Client: A lysine projects from a helix of my target, a transcriptional regulator, toward the light chain of an antibody Fv.

The target sequence is: MDTTDGPCGLDVSLKVIGGKWKPLILYHIQDGPTRFSQVKQRVAGISEKVLIQQLRELVAMDVLIRRDHQRVPPMVDYALTPFGKTLVEALQPLCEWGTQNRAHVAATLAAASG

The starting Fv is: VH: EVQLQQSGPELVQPGASVKISCKTSGYTFTDLLIHWVKQSHGKSLEWIGGINAGRGHASYKQSFKDKATLTVDKSSSTAYMELNSLTSEDSAVYYCATGLLDYWGQGTLVTVSA VL: DILLTQSPAILSVSPGERVSFSCRASQSIKTNLHWFQQRINGSPRLLIEYASRSASGIPSRFSGSGSGTDFTLTINSVESEDIADYYCQQDKSYPLTFGSGTKLEIK

Consultant: That is Lys85. H: and L: mark the binder's heavy and light chains, unprefixed residues are the target's, and numbering is sequential along each chain. All structures and effects here come from comparing computed models, not from measurement.

Client: Step one is H:Arg55Gln, where the arginine rests against Ala60. What happens?

Consultant: It ranks higher and becomes the running best. The glutamine hydrogen-bonds to the Val59 backbone, and H:Leu33 gains contact with Ile65 and Thr81, though H:His57 loses its hydrogen bond to Asp62. A neutral amide may suit this helix end, at least in this setting.

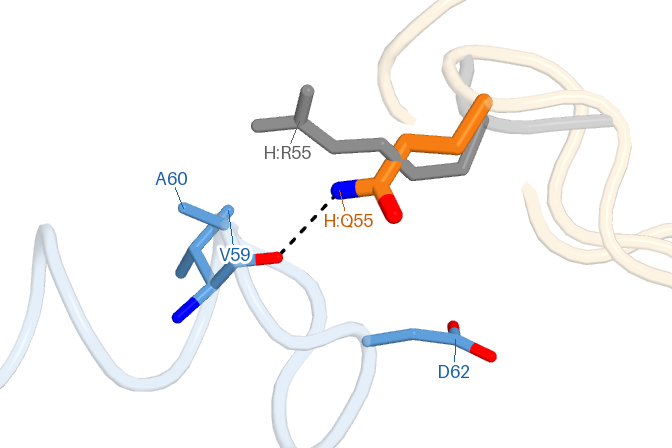
H:Arg55Gln near Val59, Ala60 and Asp62, with the old side chain gray, the new one orange and target residues blue. Each close-up shows one of several predicted models, with close polar atoms joined by dashes; the description keeps to bonds found in a majority of the models.

Client: What about H:Leu33Tyr with H:His57Tyr? The leucine contacts Ile65, Thr81 and Pro82, the histidine Asp62.

Consultant: The ranking holds level, so neither is kept. H:Tyr33 retains Thr81 and Pro82 but loses Ile65, while H:Tyr57 still lies against Asp62.

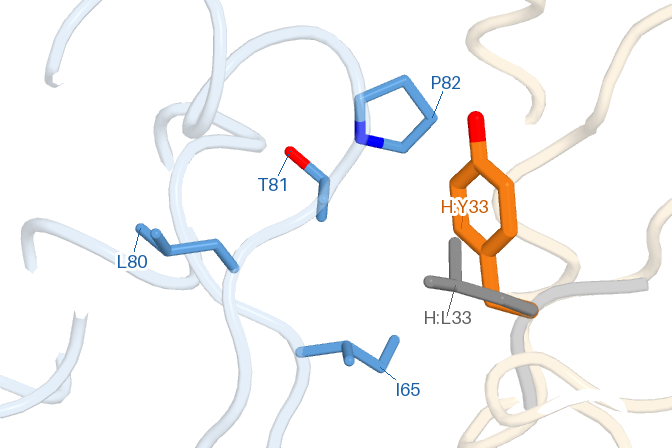
H:Leu33Tyr with Ile65, Thr81 and Pro82.

Client: And H:Tyr27Thr? The tyrosine hydrogen-bonds to the Asp68 backbone and leans on Asp68 and Gln70.

Consultant: Predicted affinity is about the same, and tyrosine stays. Threonine only grazes Gln70; the contacts don't explain why that costs so little.

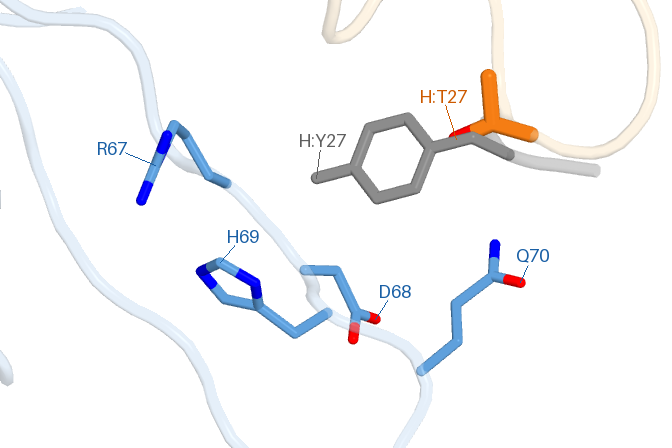
H:Tyr27Thr beside Asp68 and Gln70.

Client: How does H:His57Tyr fare alone, starting from that contact with Asp62?

Consultant: It is a predicted gain and joins the running best. The tyrosine makes no lasting contact, but the pose shifts. H:Asp31 forms a salt bridge with Arg66, H:Tyr27 bonds to the Arg66 backbone, and the H:Gly26 backbone bonds to Gln70, while the Val59 bond and some Pro82 packing go. The benefit seems indirect, and H:Leu33Tyr probably cancels it in the earlier pair.

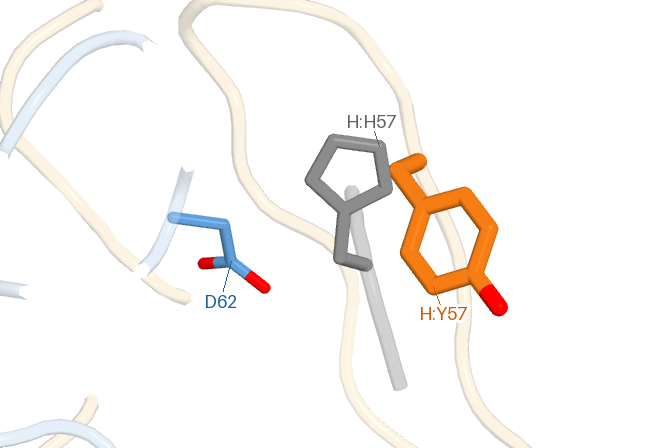
H:His57Tyr near Asp62.

Client: Next is L:Tyr94His, whose original ring sits on Pro82.

Consultant: That is a large predicted loss. Histidine keeps Pro82 and adds Thr86 and a backbone hydrogen bond with Glu89, but L:Asn32 stops packing against Lys85. Tyrosine may fit the proline better, though the contacts hardly explain so steep a drop.

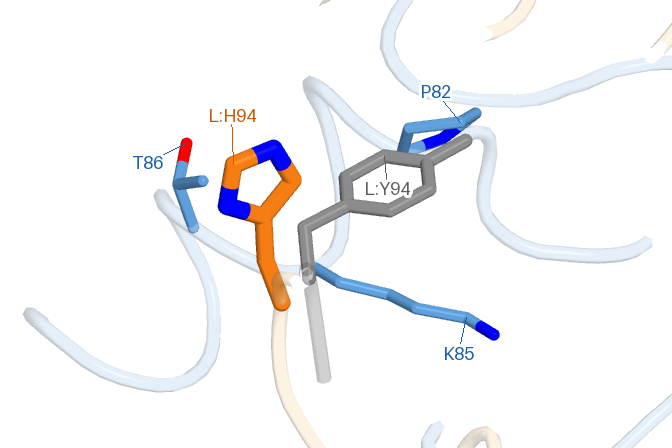
L:Tyr94His with Pro82, Lys85 and Thr86, the old binder overlaid on the new pose.

Client: What of H:Tyr27Phe with L:Asp91Glu? The tyrosine bonds to the backbones of Arg66 and Asp68; the aspartate holds Lys85 by a salt bridge and a backbone hydrogen bond.

Consultant: The pair ranks lower. Phenylalanine, lacking the hydroxyl, loses both bonds and just brushes Gln70. Glutamate keeps its links to Lys85, but the pose moves, separating L:Asn32 from Lys85 and L:Glu49 from Arg67. Either mutation could be responsible.

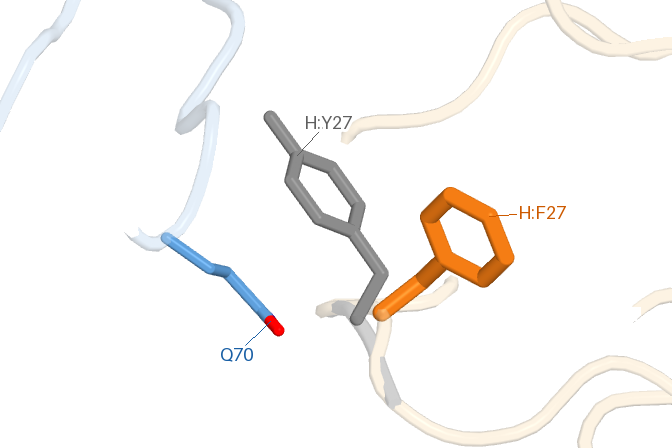
H:Tyr27Phe near Gln70, the old binder overlaid on the new pose.

Client: And L:Asn32Asp with L:Ser56Asp? The asparagine hydrogen-bonds to Lys85, while the serine has no consistent partner.

Consultant: Predicted affinity increases, and both enter the running best. L:Asp32 makes a salt bridge with Lys85, and L:Asp56 makes one with Arg71 plus a hydrogen bond to His69. L:Lys92 also pairs with Glu89. Matching acids to the target's basic side chains probably helps, but the two contributions can't be separated.

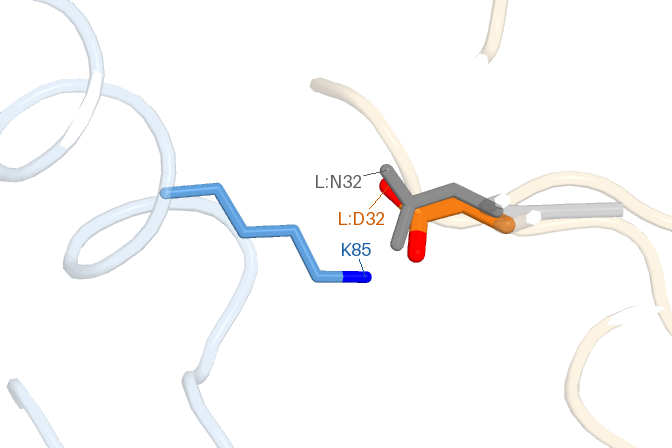
L:Asn32Asp beside Lys85.

Client: Then L:Lys92Tyr, at the lysine now paired with Glu89?

Consultant: It makes no clear difference, so lysine remains. Tyrosine gives up the bridge and only skims Lys85, suggesting that the Glu89 pairing contributes little.

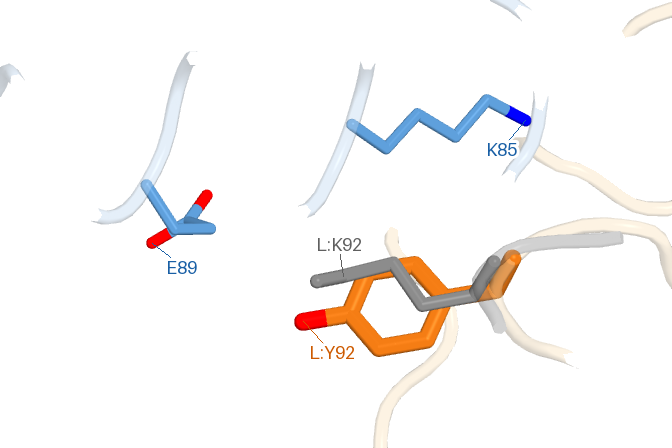
L:Lys92Tyr with Lys85 and Glu89.

Client: How about L:Tyr94Trp, again at the ring on Pro82?

Consultant: It is expected to hurt. Tryptophan still covers Pro82, so the contacts offer no explanation. With both smaller and larger rings ranking below tyrosine, shape may matter here.

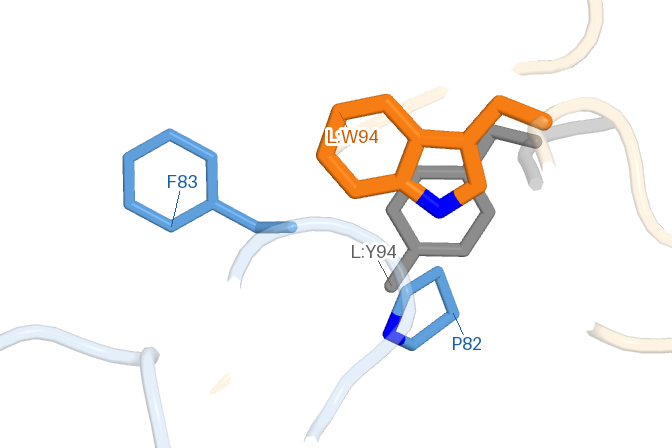
L:Tyr94Trp with Pro82 and Phe83.

Client: And H:Leu33Ala? By now the leucine touches Ile65 and Thr81 only lightly.

Consultant: Predicted affinity decreases. Alanine keeps a faint contact with Ile65, and H:Asp31 engages Arg66 more closely, but H:Tyr27 loses both bonds to the target's backbone. Leucine's moderate bulk may help position this loop.

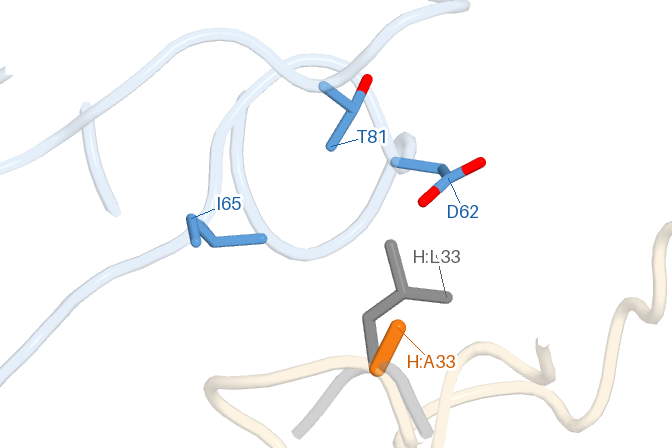
H:Leu33Ala near Asp62, Ile65 and Thr81.

Client: What does L:Tyr50Arg do? That tyrosine lies across Gly32 and Pro33.

Consultant: It ranks lower. Arginine preserves that packing and bonds to the Asp31 backbone, but its positive charge comes near Lys85, and L:Arg53 loses contact with Gly32. Repulsion plausibly outweighs the new bond.

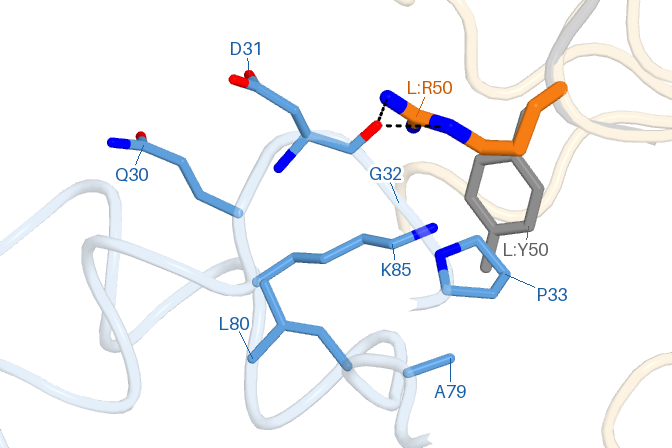
L:Tyr50Arg with Asp31, Gly32, Pro33 and Lys85.

Client: Next come H:Asp102Asn and L:Asp32Gln. These aspartates pair with Arg67 and Lys85, respectively.

Consultant: Together they rank far lower. H:Asn102 has no stable contact, and L:Gln32 hydrogen-bonds to Lys85 without the charge. Losing both salt bridges is the likely cause, in unknown shares.

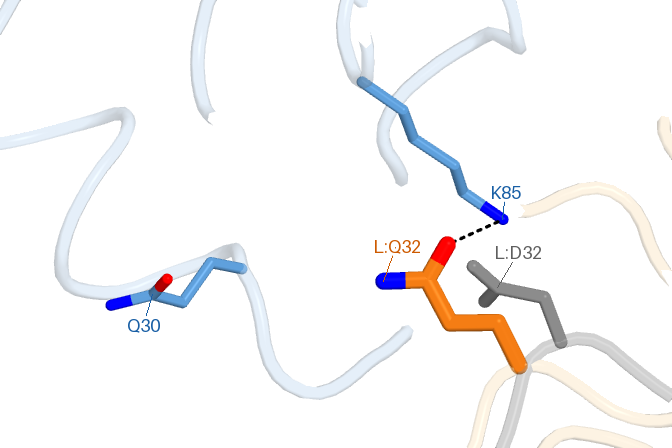
L:Asp32Gln near Gln30 and Lys85.

Client: And H:Gly26Pro, where the glycine just reaches Gln70?

Consultant: The prediction is essentially unchanged, and glycine stays. Proline settles against Gln70, but H:Tyr27 loses its Arg66 bond and Arg67 contact, perhaps an even trade.

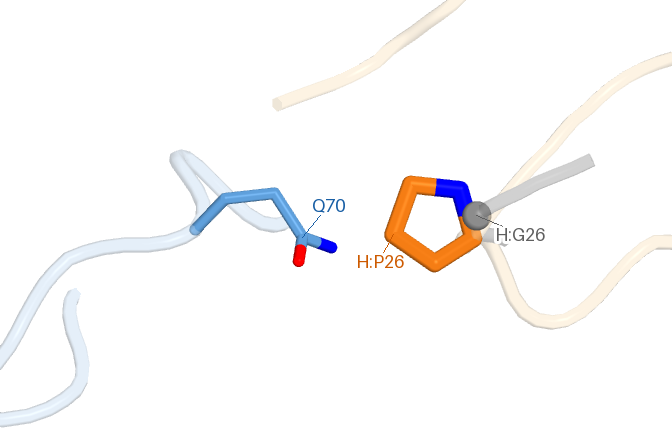
H:Gly26Pro beside Gln70.

Client: What about H:Leu100Val with L:Asp91Gln? The leucine nestles among Ile65, Arg67 and Ala79, and the aspartate pairs with Lys85.

Consultant: That is a predicted loss. The shorter valine scarcely reaches Arg67, glutamine keeps only the backbone hydrogen bond with Lys85, and H:Asp102 loses its bridge to Arg67. Poorer packing and lost charge pairing may both contribute.

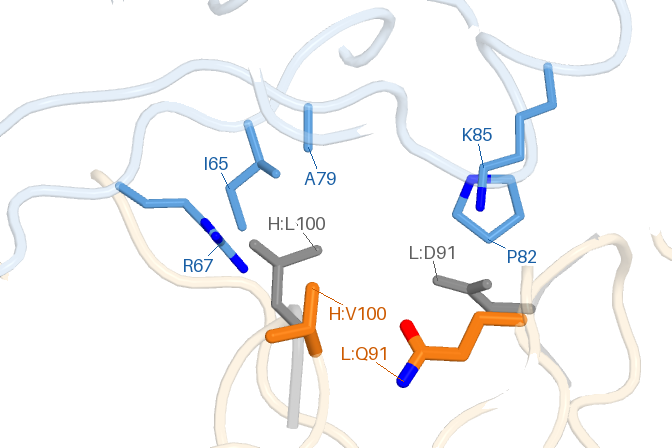
H:Leu100Val and L:Asp91Gln with Ile65, Arg67, Ala79 and Lys85.

Client: And H:Asp31Lys with L:Glu49Gln? The aspartate bridges to Arg66, and the glutamate, a framework residue, to Arg67.

Consultant: Predicted affinity decreases sharply. Both bridges disappear, H:Lys31 puts a like charge beside Arg66, and L:Gln49 only grazes Arg67. These arginines appear to favor acidic partners, although neither mutation is isolated.

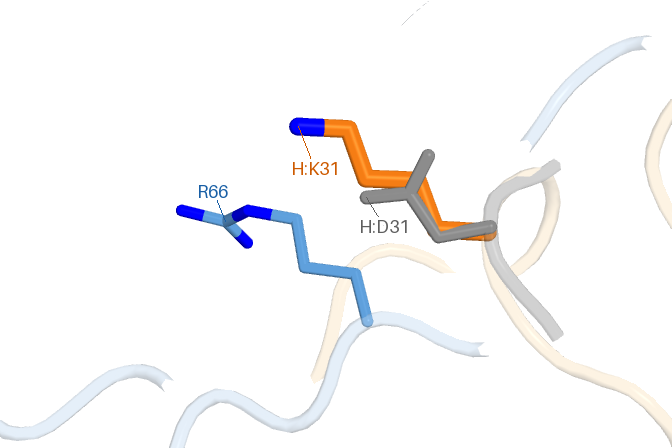
H:Asp31Lys beside Arg66.

Client: How about H:Gln55Arg with L:Lys92Tyr? The glutamine now bonds to the Ala60 backbone, and the lysine pairs with Glu89.

Consultant: They rank about level with the running best, which stands. Arginine rests on Ala60, and tyrosine brushes Pro82 and Lys85. Since L:Lys92Tyr alone is also neutral, glutamine's early advantage may depend on the pose or the surrounding sequence.

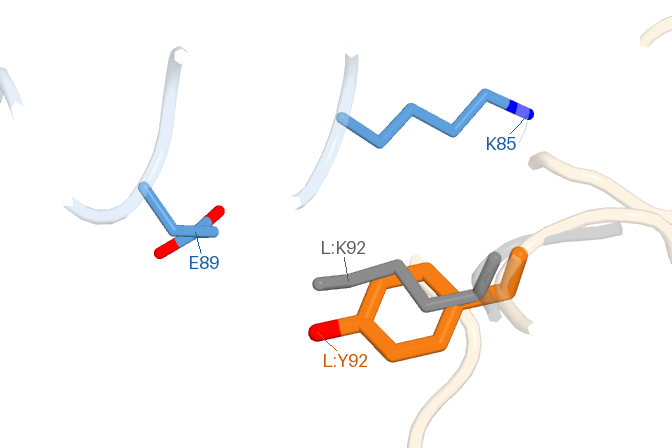
L:Lys92Tyr near Lys85 and Glu89.

Client: Which design is best overall?

Consultant: The one carrying H:Arg55Gln, H:His57Tyr, L:Asn32Asp and L:Ser56Asp. It ranks far higher than the start, and its interface is confidently predicted.

Its sequence is: VH: EVQLQQSGPELVQPGASVKISCKTSGYTFTDLLIHWVKQSHGKSLEWIGGINAGQGYASYKQSFKDKATLTVDKSSSTAYMELNSLTSEDSAVYYCATGLLDYWGQGTLVTVSA VL: DILLTQSPAILSVSPGERVSFSCRASQSIKTDLHWFQQRINGSPRLLIEYASRSADGIPSRFSGSGSGTDFTLTINSVESEDIADYYCQQDKSYPLTFGSGTKLEIK

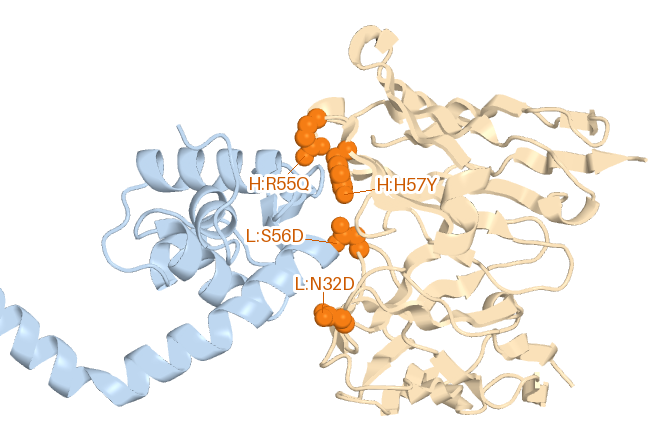
The whole final complex, with the target pale blue, the binder pale orange and side chains that differ from the start as orange spheres.

Client: So what does this target want from a binder?

Consultant: The predictions chiefly favor acids facing its basic residues: L:Asp32 and L:Asp91 at Lys85, H:Asp31 at Arg66, H:Asp102 and L:Glu49 at Arg67, and L:Asp56 at Arg71. That evidence comes from paired mutations, so the pattern is firmer than any single assignment.

For packing, they favor L:Tyr94 on Pro82, L:Tyr50 on Gly32 and Pro33, and probably H:Leu100 against Ile65, Arg67 and Ala79. H:Leu33 and H:Tyr57 seem to support the pose. H:Tyr27 and H:Gln55 supply hydrogen bonds to the target's backbone, though each is replaceable in at least one setting, as are H:Gly26 and L:Lys92.

The predictions argue against neutralizing the acids, placing positive charge near Lys85 or Arg66, swapping L:Tyr94 for histidine or tryptophan, and trimming H:Leu33 to alanine.